Minibinder mutations against a PX domain-containing protein

The target is a PX domain-containing protein from Euteleostomi.

Target sequence: LQEFITVRVQDPRLQNEGSWSSYVDFKIFLHTNSKAFTAKTSCVRRRYSEFVWLKKKLQKNVGLVQVPELPPKSFFSSFNSEDFLEKRRKGLQSFLDRVLNMTVCLSDSQLHLFLQTQLPIGHIQDCVQGLTPYTVTDAILTYASSNRGWAQEEGGGLQDPGSVPPPYESVGR

Starting binder sequence: MSILEQVKLIAAIAKDDEGILEQVVGVEITELSENTWEIMLIRKSGEKLQYILEFEDNKPKLVKKELIPAQ

Predicted structure:
Amino acid sequence: LQEFITVRVQDPRLQNEGSWSSYVDFKIFLHTNSKAFTAKTSCVRRRYSEFVWLKKKLQKNVGLVQVPELPPKSFFSSFNSEDFLEKRRKGLQSFLDRVLNMTVCLSDSQLHLFLQTQLPIGHIQDCVQGLTPYTVTDAILTYASSNRGWAQEEGGGLQDPGSVPPPYESVGR
Amino acid sequence: MSILEQVKLIAAIAKDDEGILEQVVGVEITELSENTWEIMLIRKSGEKLQYILEFEDNKPKLVKKELIPAQ
């Protein structure tokens, strides 16, 4: 069996423009034949702070092994924002490439929910702790079935990478 | 991209970089002069993070970043 995992970080985009709640996120496209992954393809959008959360969670689970570095926070020199975002995109791509080559990281359910669902990080934490009415696999399959093949589609006009399960309130199992 | 659009983008980047757990509850953008802009990130704690940007040839330079304690 020749397994592959392909990840691409693409398309930095300013969301909710005109709102104080605006943010920049990045498209993450994943394509794989690996049995470790619930879905063979996925497309999600994640912002830099969500990558920071992911790195922290992975580092906690891998113990003494060093998780790869993220690109730096905030720019500190004279340059345009497009150059900054392109450097960040490349760093985020490198981070995920390296994480996906670490077997210990591939067993972490938080990584899988990060890459294959659009769940907010709080819901990811609830899910892996068994506090949601759905499992990790359920969440990924639900997202895949409701938002299939979005990745880099240009033909249909409006793209909707945010088709996710409705919000829920955390409950005991 | 206009100067205002660039300031708004920089503010969005800076806000997210401060992390979800440090929660920014307000963003204030002020034109201090023709080519000088202030972005103020207001934290839930009452602390403020001040960014001062200067534009030369429509390109921003971060000239000051300062944490202002809560009053």

All structures and outcomes here are computed rather than measured, with each design judged at its predicted interface.

1. Q: What do A12L and D16T, both in the binder's first helix, do to the starting design?

A: The candidate ranks far worse, so the starting design remains the template, the best design so far. In the template, binder A12 rests against target Y23, while binder D16 forms a salt bridge with target R47 and hydrogen bonds with the backbone of target Y48 and S49 and the S49 side chain. The candidate has no reliable predicted placement. Crowding by leucine or loss of the negative charge could be responsible.

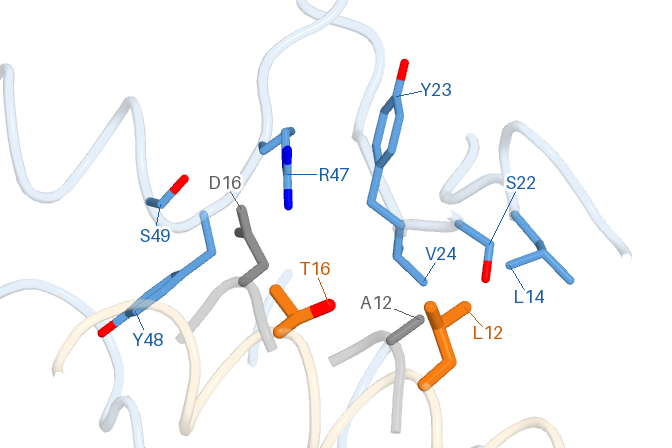
A12L and D16T are shown with target Y23, R47, Y48 and S49, with old side chains in gray, new ones in orange and target residues in blue. Here and below, any dashes link polar atoms that lie close in one sampled model; the text goes by what most predictions agree on, which may be fewer bonds.

2. Q: How do the helix mutations L9A and D16E fare together with Y51F in the third strand?

A: They come out far behind in the prediction, with no dependable docking. In the template, binder L9 lies against target L14, S81 and L85, and binder Y51 has no consistent contact. Alanine would give up much of that hydrophobic packing, but its effect cannot be separated from those of the other mutations.

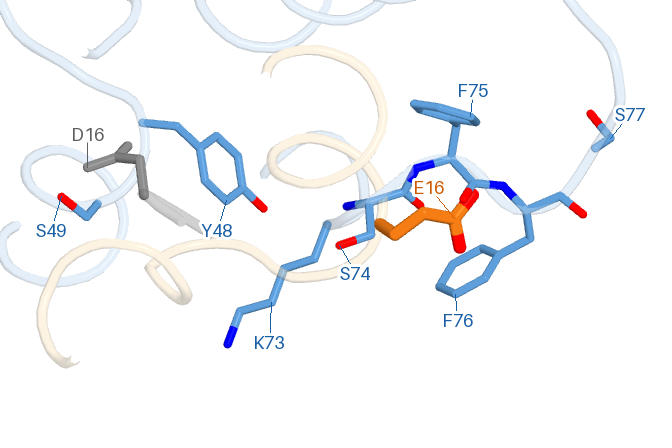
D16E is overlaid on the template's pose, with target Y48, S49, K73 and F75.

3. Q: What happens with A12E alone?

A: The candidate is predicted to bind far worse, and its position on the target becomes uncertain. A methyl group against target Y23 gives way to a longer, charged side chain. The site probably has little tolerance for the bulk, the charge or both.

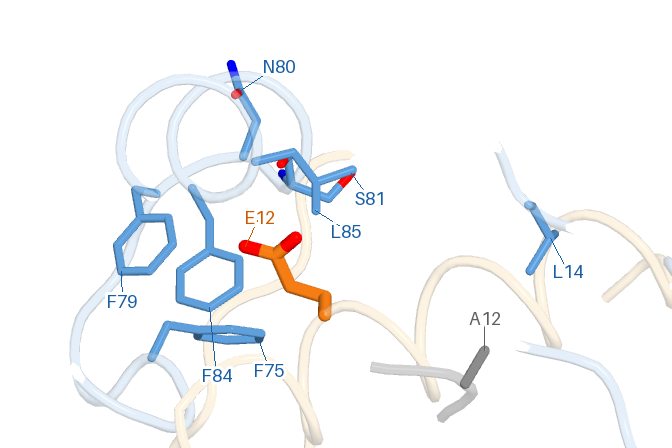
A12E is superimposed on the template's pose, with target L14, F75, F84 and L85.

4. Q: And D16A alone?

A: It is predicted to destabilize the complex greatly, leaving no trustworthy pose. Alanine can neither pair with target R47 nor accept side-chain hydrogen bonds from target Y48 and S49. This suggests that the carboxylate at binder position 16 anchors the helix.

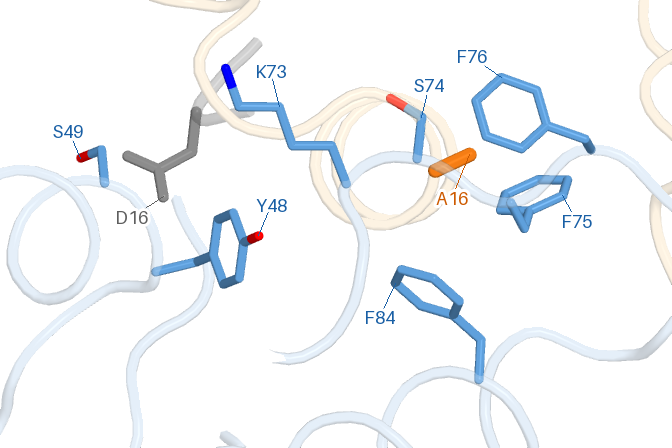
D16A is laid onto the template's pose, with target Y48, S49, K73 and F75.

5. Q: What comes of pairing D16E with I20Y, a helical turn further along?

A: The pair ranks worse. Binder E16 keeps the salt bridge to target R47 and the hydrogen bonds to target S49, but lacks the bond to the target Y48 backbone. Binder Y20 touches target S49 as isoleucine does, so its larger ring finds no new partner. Neither mutation can be singled out as the cause.

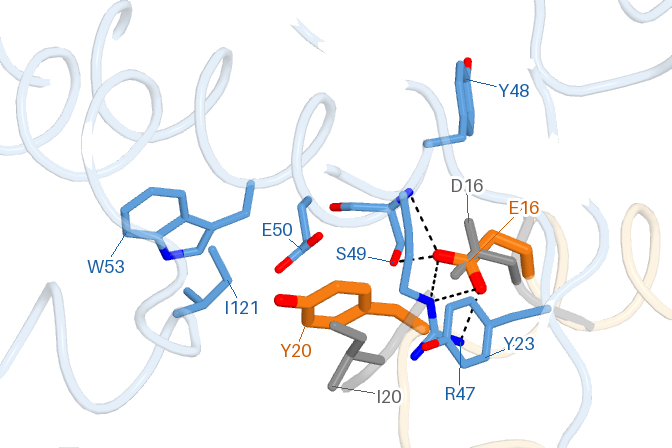
D16E and I20Y appear with target R47, Y48, S49 and W53.

6. Q: How does L9W in the helix perform alongside P60E in the fourth strand?

A: This candidate is predicted to bind better and becomes the template. Binder W9 keeps leucine's contacts with target L14 and L85, gives up target S81, and spreads onto target P12, R13 and V24. Binder P60 only grazes target S78, F79 and N80, whereas E60 settles against target F79. Either the broad ring or the closer strand contact could supply the gain.

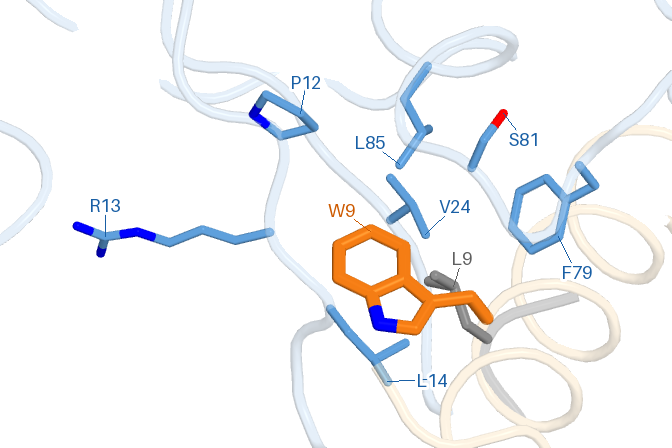
L9W is shown among target P12, R13, L14, V24 and L85.

7. Q: What is the effect of L62V, also in the fourth strand?

A: It falls behind the new template in the prediction. Binder L62 leans on target F76, while valine makes no lasting contact with the target. The shorter side chain presumably cannot reach the ring.

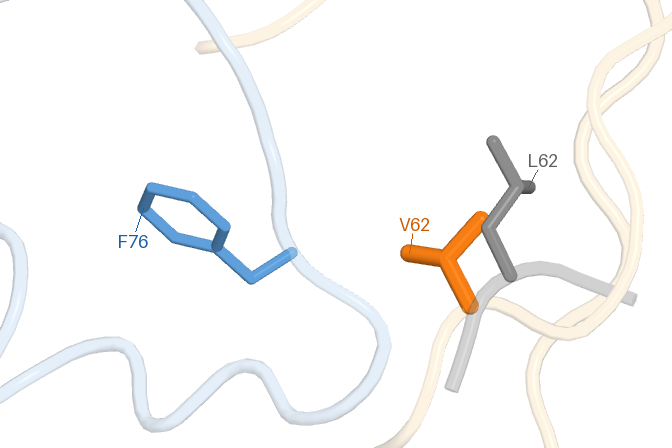
L62V is drawn with target F76.

8. Q: Where do the helix mutations I13F and L21S leave the design?

A: It ranks far worse. Binder F13 retains isoleucine's contacts with target V24, F84 and L85 and adds target F75, but binder S21 loses leucine's packing against target S21, Y23 and R47. Binder D16 also loses its packing against target R47 and its hydrogen bonds to target S49. Disturbing that anchor may explain the result, and either mutation could be behind it.

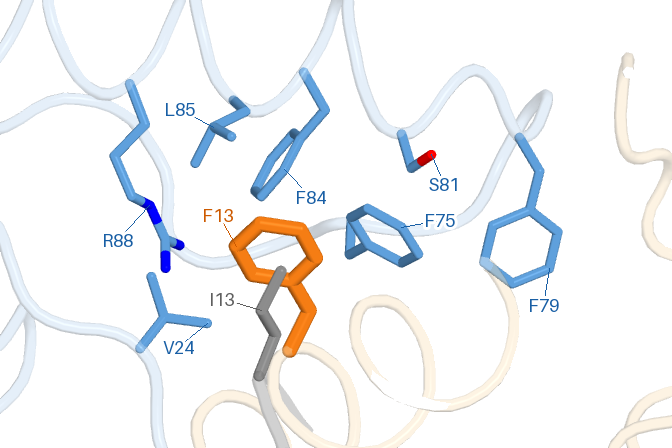
I13F appears with target V24, F75, F84 and L85.

9. Q: What does M1I do at the binder's N-terminus?

A: Predicted binding is far worse. Neither methionine nor isoleucine engages the target consistently from this loop, so the contacts do not explain the drop.

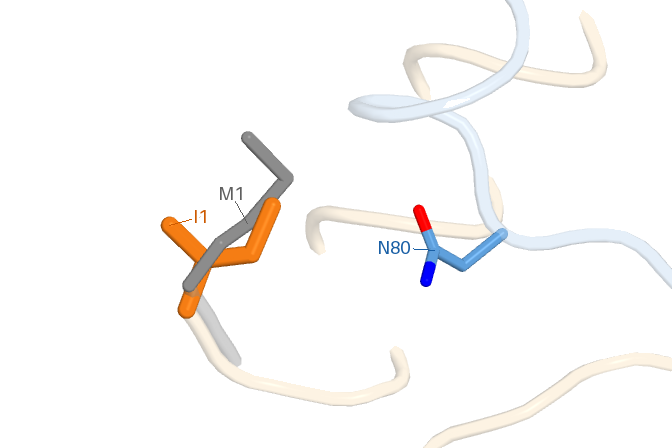
M1I is shown with target N80.

10. Q: How does the candidate with A14Q in the helix and V24A in a loop compare?

A: It comes out far behind in the prediction and cannot be placed with confidence. In the template, binder A14 sits against target F75, and binder V24 just brushes target W20. Glutamine may be too large or polar beside the phenyl ring, though the loop mutation could also contribute.

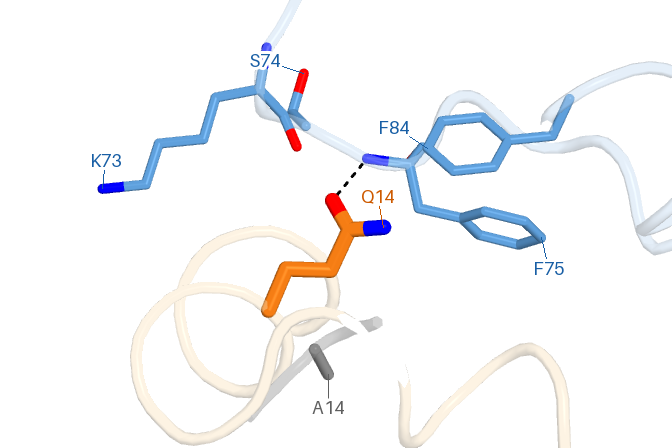
A14Q is drawn with target K73, S74, F75 and F84.

11. Q: What happens when D16E is made by itself on the current template?

A: It ranks better and is carried forward. Like aspartate in this template, glutamate pairs with target R47 and hydrogen bonds to the backbone and side chain of target S49. Elsewhere, binder I10 gains contact with target S81, and binder I13 loses target V24. The extra methylene may let the helix settle differently while keeping its anchor. The losses in candidates 2 and 5 therefore probably reflect the accompanying mutations or the earlier template.

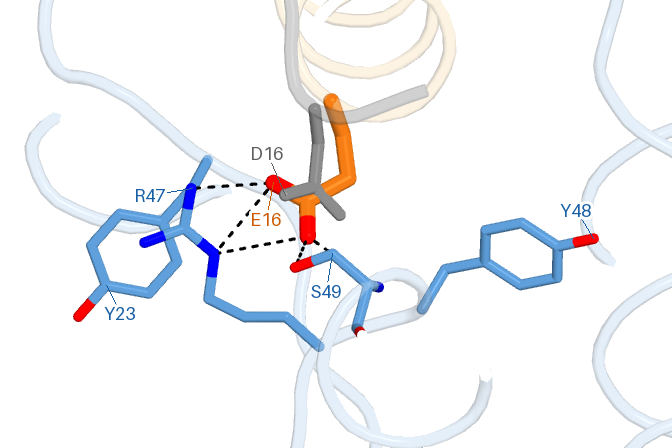
D16E is shown with target Y23, R47, Y48 and S49.

12. Q: What follows from W9L, which restores the starting residue?

A: The ranking is about the same, and the template keeps W9. Leucine holds on to target L14 and L85 but not P12, R13 or V24, and binder I10 loses contact with target F79. Tryptophan's wider reach thus seems to add little here, which hints that P60E matters more in candidate 6.

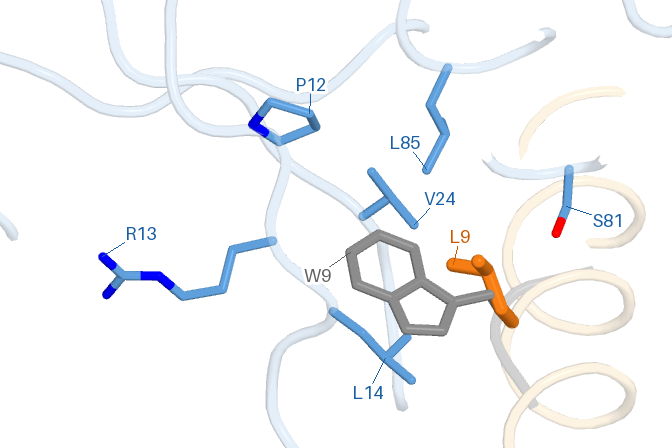
W9L appears among target P12, R13, L14, V24 and L85.

13. Q: How do K15L, I20L and L21D act together in the helix?

A: They are predicted to stabilize the complex, and all three enter the template. Binder L15 gives up lysine's hydrogen bond to the target W20 backbone but still lies against that residue and adds target S21. Binder L20 keeps target Y48, S49 and V52 and also reaches target K73. Binder D21 forms a salt bridge with that lysine, which L21 only skims. Binder E16 gains packing against target Y48, while binder D17 loses a hydrogen bond to target S74. The new charge pair and broader packing plausibly help, but no mutation is tested alone.

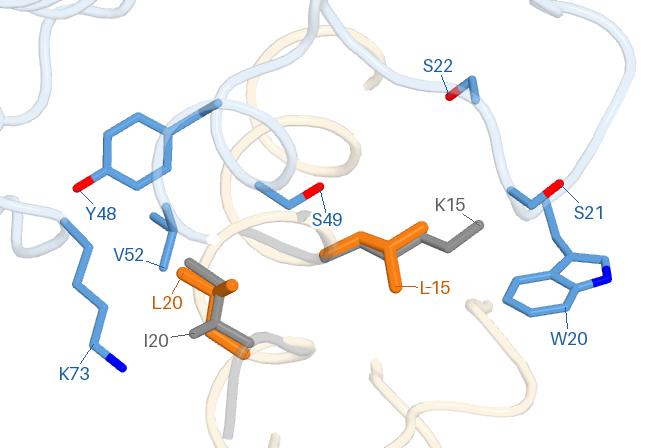
I20L and K15L are shown with target W20, S21, Y48, V52 and K73.

14. Q: What is the result of K8R and L20D in the helix, with E60P in the fourth strand?

A: The candidate is predicted to bind worse. Binder position 8 makes only glancing contact with either side chain. Binder D20 trades leucine's packing against target Y48, S49, V52 and K73 for a salt bridge to that lysine. Binder P60 still meets target N80 but loses glutamate's hydrogen bonds to target S81. These losses apparently outweigh the salt bridge and the new contacts of binder I10 and Y51 with target F76.

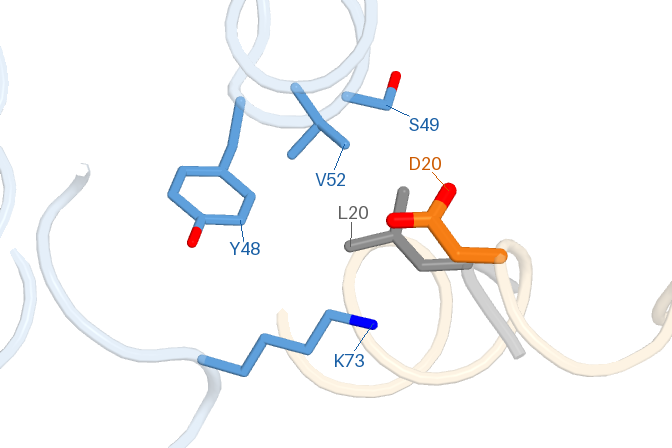
L20D is drawn with target Y48, S49, V52 and K73.

15. Q: How do the helix mutations I13V and E16L fare with E60R in the strand?

A: They rank far worse, and no reliable pose emerges. Valine shortens binder I13, which lies against target F84 and L85. Leucine removes the carboxylate that holds target R47 and S49, and arginine reverses the charge beside target N80 and S81. Losing the acid at binder position 16 could be enough, given D16A, but all three may contribute.

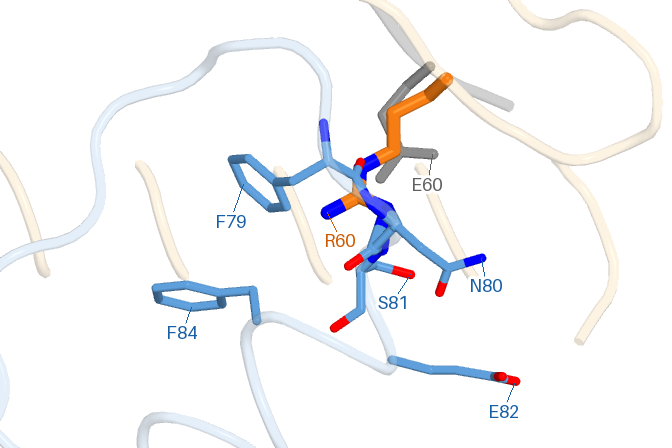
E60R appears with target F79, N80, S81 and E82.

The best design overall is candidate 13, which carries L9W, K15L, D16E, I20L, L21D and P60E. It ranks far better than the start, and its interface is predicted with confidence.

Final binder sequence: MSILEQVKWIAAIALEDEGLDEQVVGVEITELSENTWEIMLIRKSGEKLQYILEFEDNKEKLVKKELIPAQ

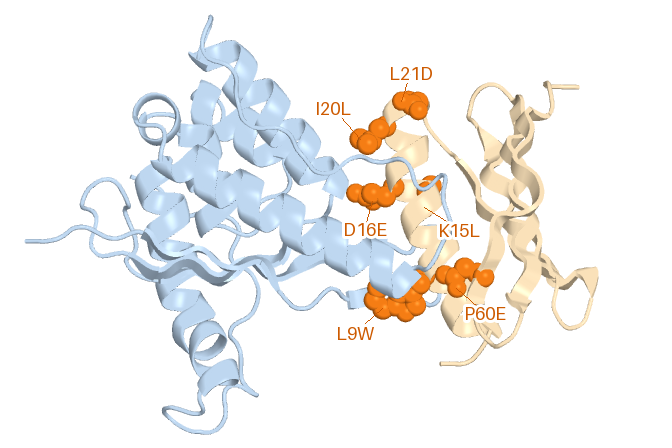
The whole final complex is shown with the target in pale blue, the binder in pale orange and the side chains that differ from the start as orange spheres.

The predictions favor a binder whose first helix combines acidic anchors with hydrophobic packing. The clearest need is a carboxylate at binder position 16, facing target R47 and S49, with glutamate ahead of aspartate in the only direct comparison. Binder D17 and D21 add salt bridges to target R88 and K73, respectively. Tryptophan or leucine at binder position 9 covers target L14 and L85, binder I13 meets target F84 and L85, and the small binder A12 fits against target Y23.

On the evidence of combined mutations, the predictions also favor leucine at binder position 15 against target W20, leucine at 20 against target Y48 and V52, and glutamate at 60 for hydrogen bonds to target S81.

They disfavor removing the acid at binder position 16, placing glutamate at 12, shortening L62 to valine and, for no evident reason, M1I. Enlarging binder A12 or A14, resizing I13, or putting tyrosine or aspartate at 20 also warrants caution, although that evidence comes mostly from candidates with several mutations.